# Mutating a nanobody against a chalcone isomerase domain

The target is a chalcone isomerase domain-containing protein from the Elliptochloris clade, possibly just one domain of it.

Target sequence: MFRTSEDCKVTAEKEAKTGTQFPGTFCHLRKKDCPSIVGVGARAKRLLGVKNVDVYALGLYVDSAAVKEKVAPKYRDQAPGALSDSQQLLDEVACCNEVEKTLRIVVTSGLVNQSRFTKGIRESLTQPLQKAGALQPLDDFEARFAGAEFHKGMEVAFSNTRSGGLALRIGGKDAGVVDSQKFTDAFFGLYMGADPVSKDGRSSIARGLATLVAQP

The binder is a nanobody of 122 residues.

Starting sequence: QVQLQESGGGSVQAGGSLKLSCAASGRIGIIEEMGWFRQAPGQDREFVATILTEGETFYADSVKGRFTISRDNAKNTGYLQMNSLKPEDTAVYYCAAEPGFNLFSRKLYIYWGQGTQVTVSS

Folding the sequences together gives this model.
Amino acid sequence: MFRTSEDCKVTAEKEAKTGTQFPGTFCHLRKKDCPSIVGVGARAKRLLGVKNVDVYALGLYVDSAAVKEKVAPKYRDQAPGALSDSQQLLDEVACCNEVEKTLRIVVTSGLVNQSRFTKGIRESLTQPLQKAGALQPLDDFEARFAGAEFHKGMEVAFSNTRSGGLALRIGGKDAGVVDSQKFTDAFFGLYMGADPVSKDGRSSIARGLATLVAQP
Amino acid sequence: QVQLQESGGGSVQAGGSLKLSCAASGRIGIIEEMGWFRQAPGQDREFVATILTEGETFYADSVKGRFTISRDNAKNTGYLQMNSLKPEDTAVYYCAAEPGFNLFSRKLYIYWGQGTQVTVSS
């Protein structure tokens, strides 16, 4: 029996809180054999600590073949349940340049604007980058948002390059590369680290990576 | 360091109105979020309303349609117009402010005022 082209598709995922659809694959840096979805989540703002407003949805895509080749061998003797919440696995994928990964953000609230977006990155990444002696990438990152007008439904995509940079696509327009390994690692650490921006997003990504690593 | 000063509290008959003010001062830039909480005797502190720099507002269900929050960004001052007041609205009202709103951090830094008494007589 022949498999159809639909049998080979990676299934889209819906982020439950916002209803945002994330296609099963997403093309940022390449036009074919693109990274596959491994997890979705939402960032909620806690208004004065008491009320949540969902401000954006996120999805992480990875090069599945690269994960299976470069990462999975290190975990082949581990029980599947042990990997579904593994910070070690998350860190391995986050820091591996050979694993192309894309964080796709979809704006779901007018609370997301250029000033809050760039200021938030600077505030969150200054301390780790200062410790590493690498603050110049913050200015480079911020400059790439000049003139951007945020709106509900706007897409912002971030992908690592093999040389250790962070490539940006803002509202569907190529915005170049922040050429810093330390900045790129710190950026993905916001979502895949131990103190994530989205707890549900990290959990979804961890489960998706564990499933992927368990595949032959 | 941020300091918040409330004013406008007092006593009013049921059905009446009051307008509270909260002035922010100190070493501050623009205050990203300002809001009001209240605490009746023997009760936990309860969220009332909040407003963001761009003017978007959020209210507790118990005050929707009766209270209106607003702000003057040039003065770093927030306001709470309280209409159709009920005895159940009797409480100490606290101003709260969050100077930062970070899309990429779950951390919260909230400053509080000293409170202003609102008393609604039946």

The target's site combines strands (Arg43 to Tyr56), a helix (Arg116 to Ser124), a loop around Leu111 and the stretch from Leu190 to Lys199. Numbering is sequential along each chain and follows no antibody scheme. Every structure and binding effect described here is a computational prediction, not a measurement.

## Leucine 52 to isoleucine, leucine 108 to glutamate

According to the model, these mutations together probably enhance recognition of the target, and both carry forward. Before and after, binder position 52 in CDR2 only grazes target Leu47 and Leu111, as position 108 in CDR3 does target Lys45 and Arg46. Glutamate may suit those positive neighbours, but the contacts offer no clear explanation, and neither mutation can be credited alone.

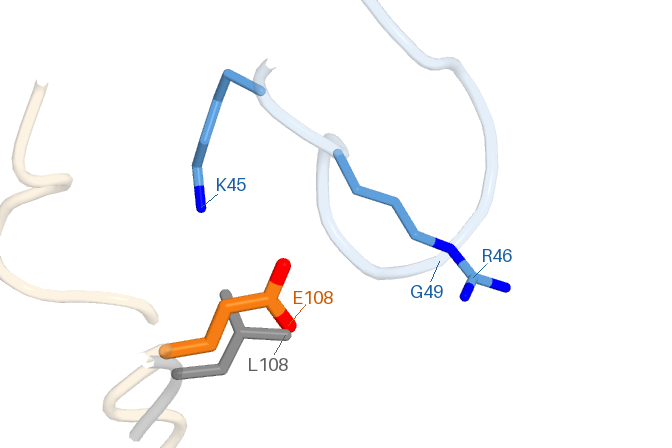
Leucine 108 (gray) to glutamate (orange), with target Lys45, Arg46 and Gly49 in blue. These views use one predicted model apiece and draw its polar contacts as dashes; the description keeps to bonds found in a majority of the models.

## Leucine 103 to histidine

With this CDR3 mutation, predicted binding weakens sharply against the running best. Binder Leu103 nestles against target Val55, Val112, Arg116 and Phe117, with backbone hydrogen bonds to Arg43 and Tyr56. The histidine variant cannot be placed reliably, so we can only infer that a polar ring suits this largely hydrophobic pocket poorly.

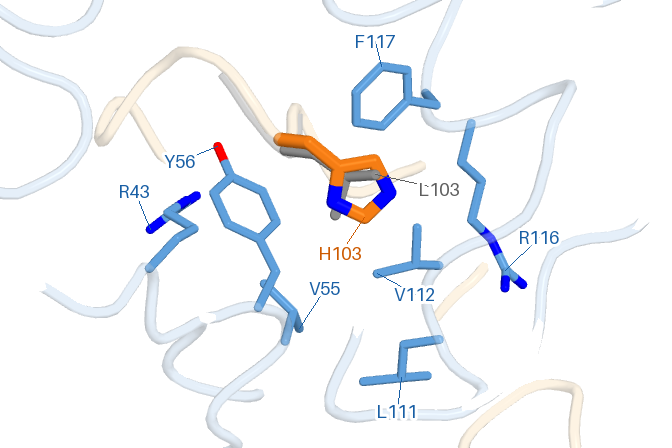
Leucine 103 to histidine, with target Val55, Val112, Arg116 and Phe117.

## Glycine 100 to lysine

This CDR3 variant is predicted to bind more tightly than the running best, and replaces it. Glycine makes no lasting contact, while lysine just reaches target Glu123. Charge attraction may explain the gain, which comes despite some lost packing at binder Phe101 and Leu103.

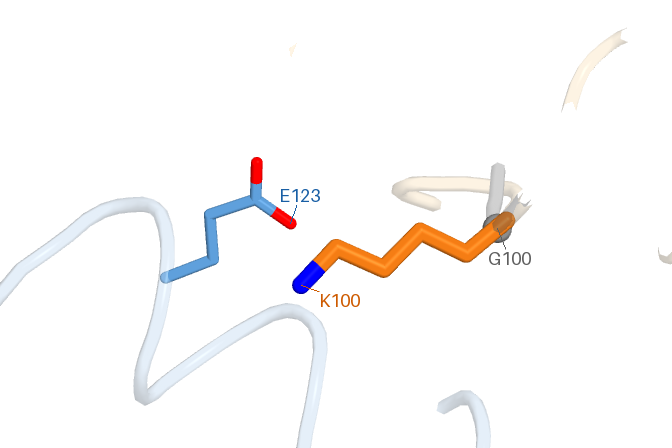
Glycine 100 to lysine, with target Glu123.

## Glutamate 108 to methionine

In the calculations, this mutation appears neutral, so glutamate stays. In the running best, binder Glu108 now forms salt bridges with target Lys45 and Arg46; methionine simply rests against Arg46. Either packing compensates or those bridges contribute little.

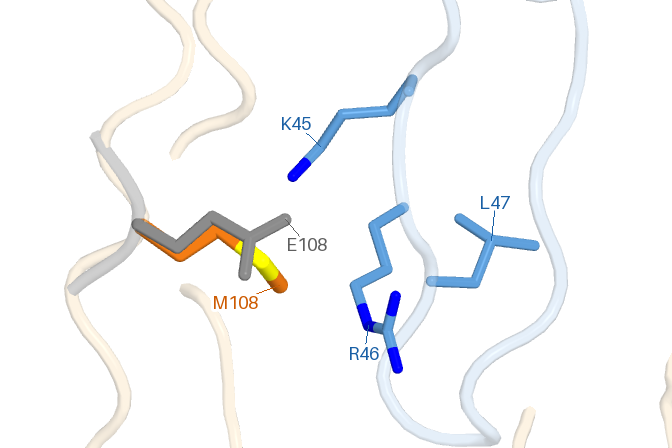
Glutamate 108 to methionine, with target Lys45, Arg46 and Leu47.

## Methionine 34 to serine, phenylalanine 104 to leucine

These mutations are expected to lower affinity greatly. Binder position 34, in CDR1, only brushes target Leu48 either way. In CDR3, Phe104 lies among target Tyr56, Phe117, Gly120, Ile121, Leu190 and Tyr191, whereas leucine reaches just Gly120, Ile121 and Val197. An underfilled pocket is the likely cause, although the serine is not tested separately.

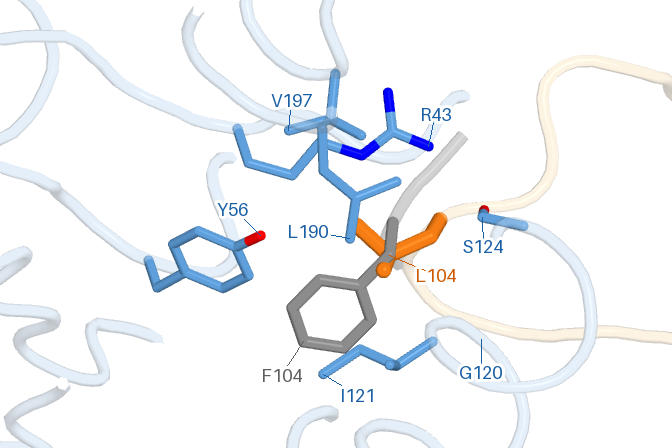
Phenylalanine 104 to leucine, with target Tyr56, Gly120, Ile121, Leu190 and Val197.

## Phenylalanine 104 to glycine

This mutant looks like a large step backward in predicted binding. The ring's packing disappears, and binder residues 102 to 104 lose hydrogen bonds to target Arg43, Tyr56 and Ser124. With only one residue changed, we can infer that the ring both fills the pocket and steadies the surrounding loop.

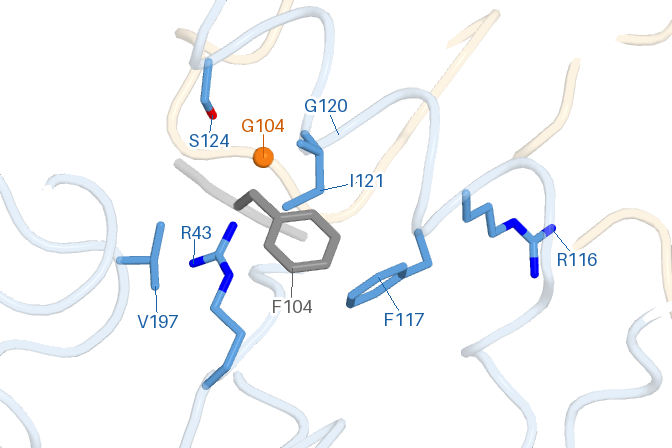
Phenylalanine 104 to glycine, with target Arg43, Phe117, Gly120, Ile121 and Ser124.

## Leucine 103 to glutamine

According to the model, this mutation probably impairs recognition severely. Glutamine keeps the backbone hydrogen bonds and adds a bond to the backbone of target Leu111, but loses the packing against target Val112. An extra hydrogen bond seems a poor exchange for hydrophobic fit here.

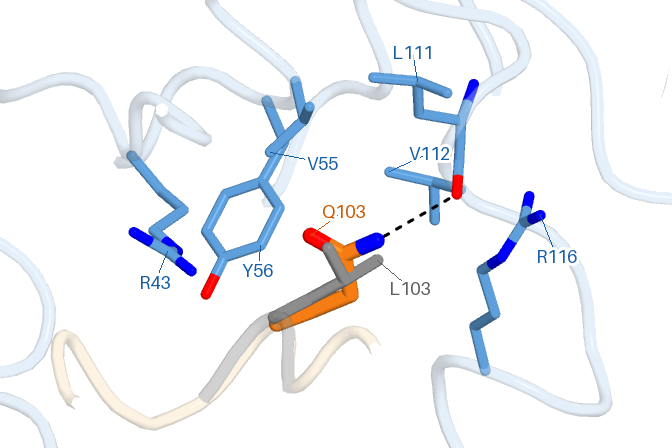
Leucine 103 to glutamine, with target Arg43, Tyr56, Leu111, Val112 and Arg116.

## Glutamate 32 to lysine, phenylalanine 101 to tyrosine

With these mutations, computed binding weakens greatly. Binder Glu32, in CDR1, forms a salt bridge with target Arg116; lysine reverses the charge and finds no stable partner. In CDR3, Tyr101 keeps phenylalanine's contacts with target Lys45 and Arg116 but loses Leu47. The charge reversal, the added hydroxyl or both could be responsible.

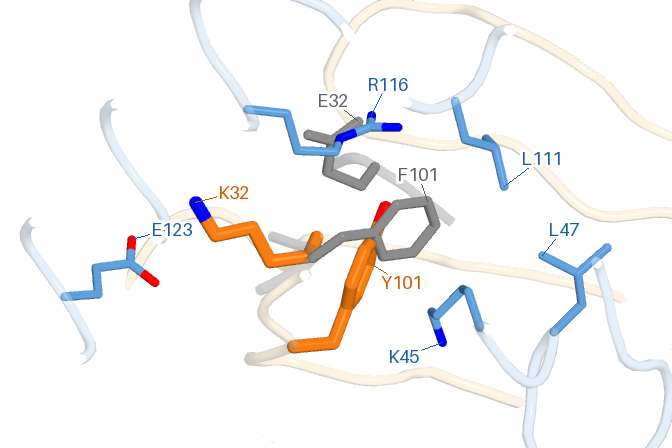
Phenylalanine 101 to tyrosine and glutamate 32 to lysine, with target Lys45, Leu47, Arg116 and Glu123.

## Threonine 53 to methionine

In predicted binding, this CDR2 variant is probably indistinguishable from the running best, which keeps threonine. Both side chains merely skim target Arg116, so extra length apparently buys nothing.

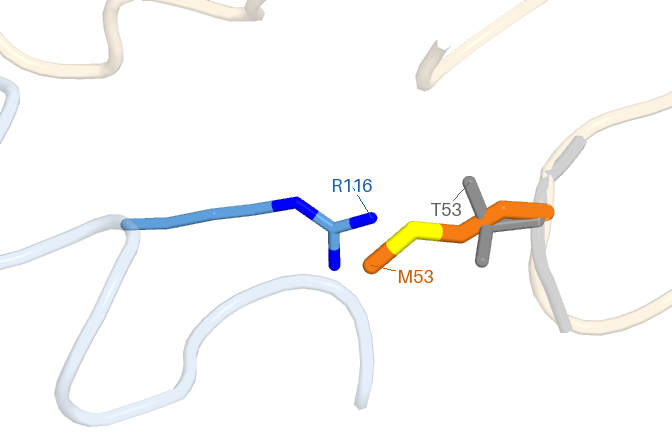
Threonine 53 to methionine, with target Arg116.

## Arginine 106 to aspartate

In the calculations, this CDR3 mutation appears to compromise binding. Binder Arg106 pairs with target Asp195, hydrogen-bonds to the Pro196 backbone and lies along Val197 and Lys199, despite the latter's like charge. Aspartate trades all this for a salt bridge with target Arg43. Binder residues 102 to 104 also lose backbone hydrogen bonds, suggesting that the loop shifts.

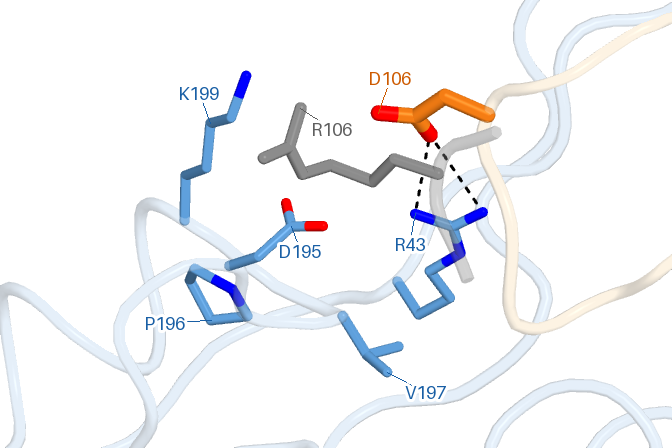
Arginine 106 to aspartate, with target Arg43, Asp195, Pro196, Val197 and Lys199.

## Glutamate 54 to leucine, glutamate 98 to glycine

This pair is expected to lower affinity sharply. Binder Glu54 (CDR2) and Glu98 (CDR3) form salt bridges with target Arg116 and Lys45, respectively. Leucine touches the arginine without balancing its charge, and glycine scarcely meets the target. Removing acids from a basic surface is the plausible cost, though we cannot divide it between the two.

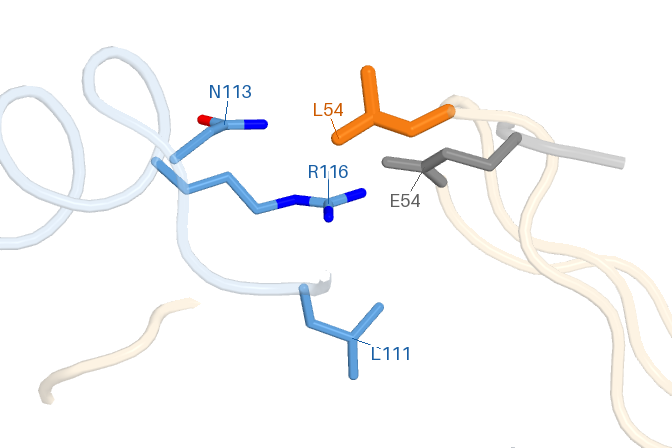
Glutamate 54 to leucine, with target Leu111, Asn113 and Arg116.

## Isoleucine 52 to phenylalanine, threonine 53 to aspartate

This CDR2 double mutant looks like an improvement in predicted binding, and becomes the running best. Two marginal contacts become substantial: binder Phe52 presses against target Lys45, Leu47 and Leu111, and binder Asp53 forms a salt bridge with target Arg116. The ring's greater reach and the new charge may both help.

Notice that the neighbours rearrange. Binder Glu32 and Glu54 give up their bridges to that arginine, and Glu32 pairs with target Lys119 instead.

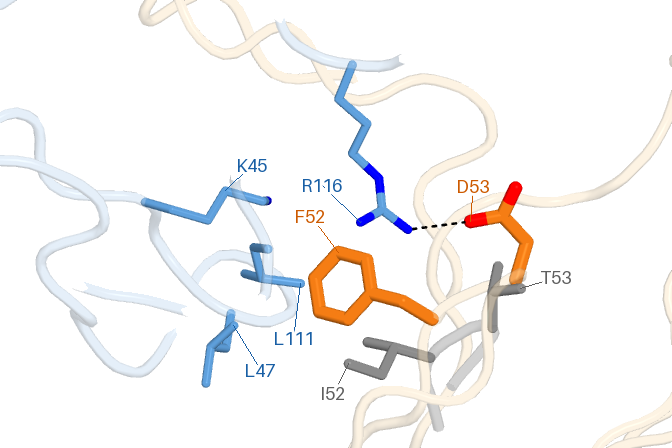
Isoleucine 52 to phenylalanine and threonine 53 to aspartate, with target Lys45, Leu47, Leu111 and Arg116.

## Phenylalanine 101 to aspartate, leucine 103 to isoleucine

According to the model, these mutations probably impair recognition severely. Binder Phe101 covers target Lys45, Leu111 and Arg116, while aspartate holds no contact despite the positive charges nearby. Binder Ile103 now touches those residues and leaves target Val55, Val112 and Phe117. Losing the ring, changing the branching or both may unseat the loop.

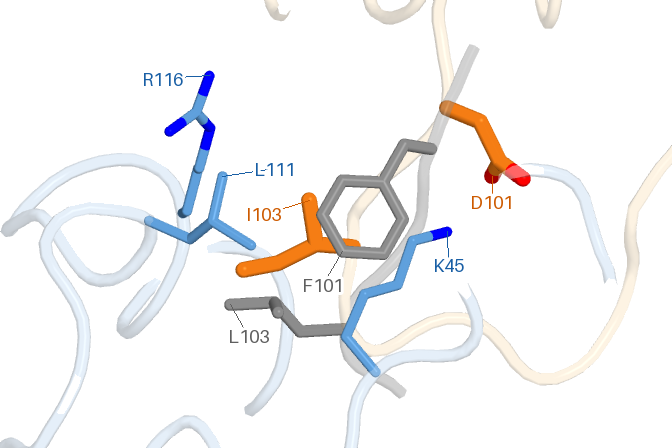
Leucine 103 to isoleucine and phenylalanine 101 to aspartate, with the old binder overlaid on the new pose beside target Lys45, Leu111 and Arg116.

## Phenylalanine 52 to tyrosine, isoleucine 110 to methionine

With these mutations, predicted binding weakens. Binder Tyr52 retains target Leu47 and Leu111 but loses Lys45, while position 110 in CDR3 contacts target Leu48 either way. The hydroxyl may displace the ring, or the more flexible methionine may fit less well.

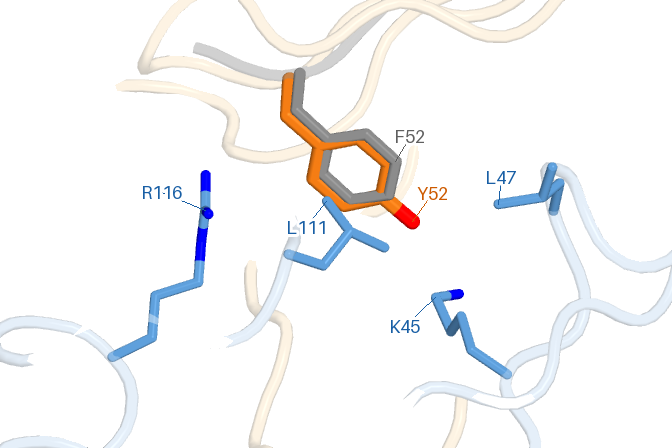
Phenylalanine 52 to tyrosine, with target Lys45, Leu47, Leu111 and Arg116.

## Glutamate 33 to isoleucine, threonine 50 to glutamate

As modelled, this variant probably binds more loosely than the running best. In CDR1, Ile33 still touches target Leu48 but cannot reproduce glutamate's hydrogen bond to that backbone or its salt bridge with target Lys45. In CDR2, Glu50 keeps threonine's contacts with target Leu47 and Leu48, placing a charge against nonpolar side chains. Either change could be costly.

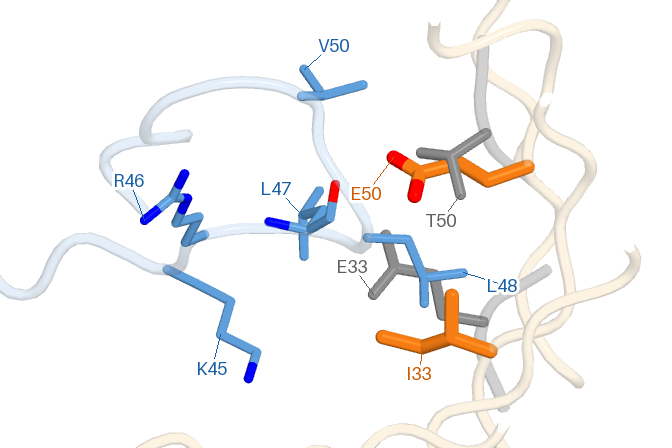
Glutamate 33 to isoleucine and threonine 50 to glutamate, with target Lys45, Leu47 and Leu48.

## Phenylalanine 58 to lysine

In the calculations, this CDR2 mutation appears to compromise binding badly. Binder Phe58 sits against target Leu47 and Leu111. Lysine abandons both and lands near target Lys51, probably adding repulsion to the loss of hydrophobic contact.

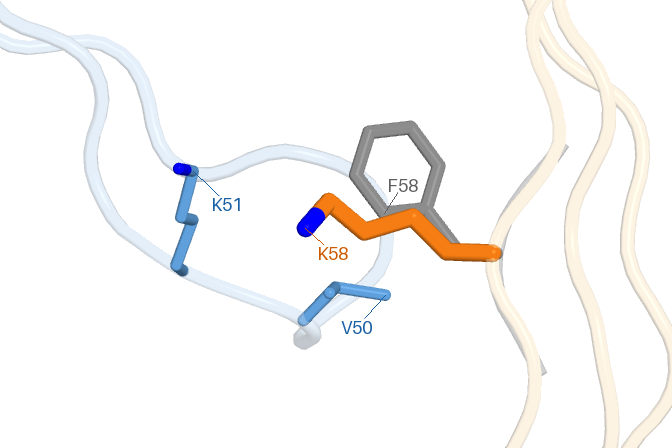
Phenylalanine 58 to lysine, with the old binder overlaid on the new pose beside target Val50 and Lys51.

## Leucine 103 to valine, glutamate 108 to aspartate

These mutations, each shortening a side chain, are expected to lower affinity. Binder Val103 keeps the backbone hydrogen bonds and target Val55 but no longer reaches Val112, Arg116 or Phe117. The salt bridge from binder position 108 moves from target Arg46 to Lys45. Since that position tolerates methionine, valine is the likelier cause, though it is not isolated here.

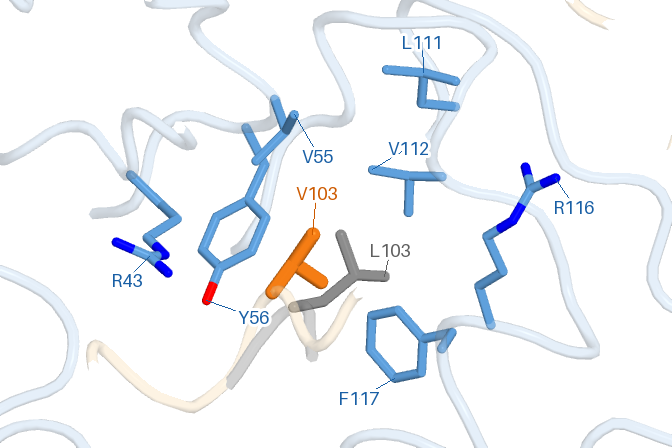
Leucine 103 to valine, with target Val55, Tyr56, Val112, Arg116 and Phe117.

## The overall best design

Final sequence: QVQLQESGGGSVQAGGSLKLSCAASGRIGIIEEMGWFRQAPGQDREFVATIFDEGETFYADSVKGRFTISRDNAKNTGYLQMNSLKPEDTAVYYCAAEPKFNLFSRKEYIYWGQGTQVTVSS

The best design carries leucine 52 to phenylalanine (by way of isoleucine), threonine 53 to aspartate, glycine 100 to lysine and leucine 108 to glutamate. It is predicted to bind far better than the starting nanobody. In its confidently modelled interface, binder Lys100 forms a salt bridge with target Glu123.

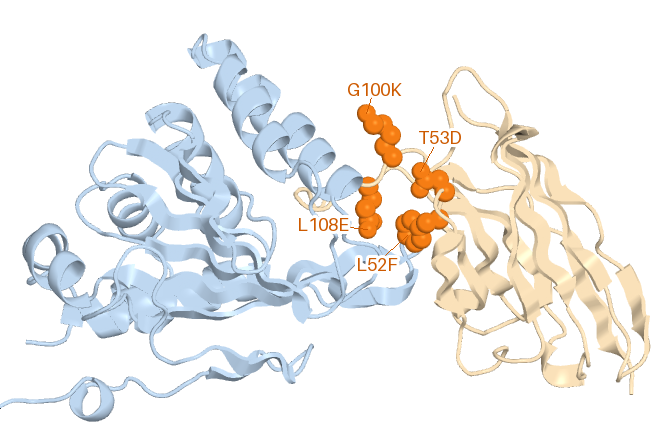
The final complex, with the target pale blue, the binder pale orange and side chains that differ from the start as orange spheres.

## What this target wants from a binder

The predictions favor a hydrophobic CDR3 anchor, with binder Leu103 and Phe104 tucked between the target's strands and helix, and Arg106 reaching target Asp195. Beside it, they favor phenylalanine at binder position 58 and, on evidence from paired mutations, at 52 and 101, covering the patch around target Leu47 and Leu111.

Around these contacts, they favor complementary charges. Binder acids at 32, 33, 53 and 98 meet target Lys45, Arg116 and Lys119, though none is tested alone, and binder Lys100 faces target Glu123. Binder position 108 is more forgiving, accepting glutamate or methionine.

They argue against polar or differently branched residues at binder position 103, smaller ones at 104, aspartate at 106, lysine at 58, and stripping away the acids that face the target's basic surface.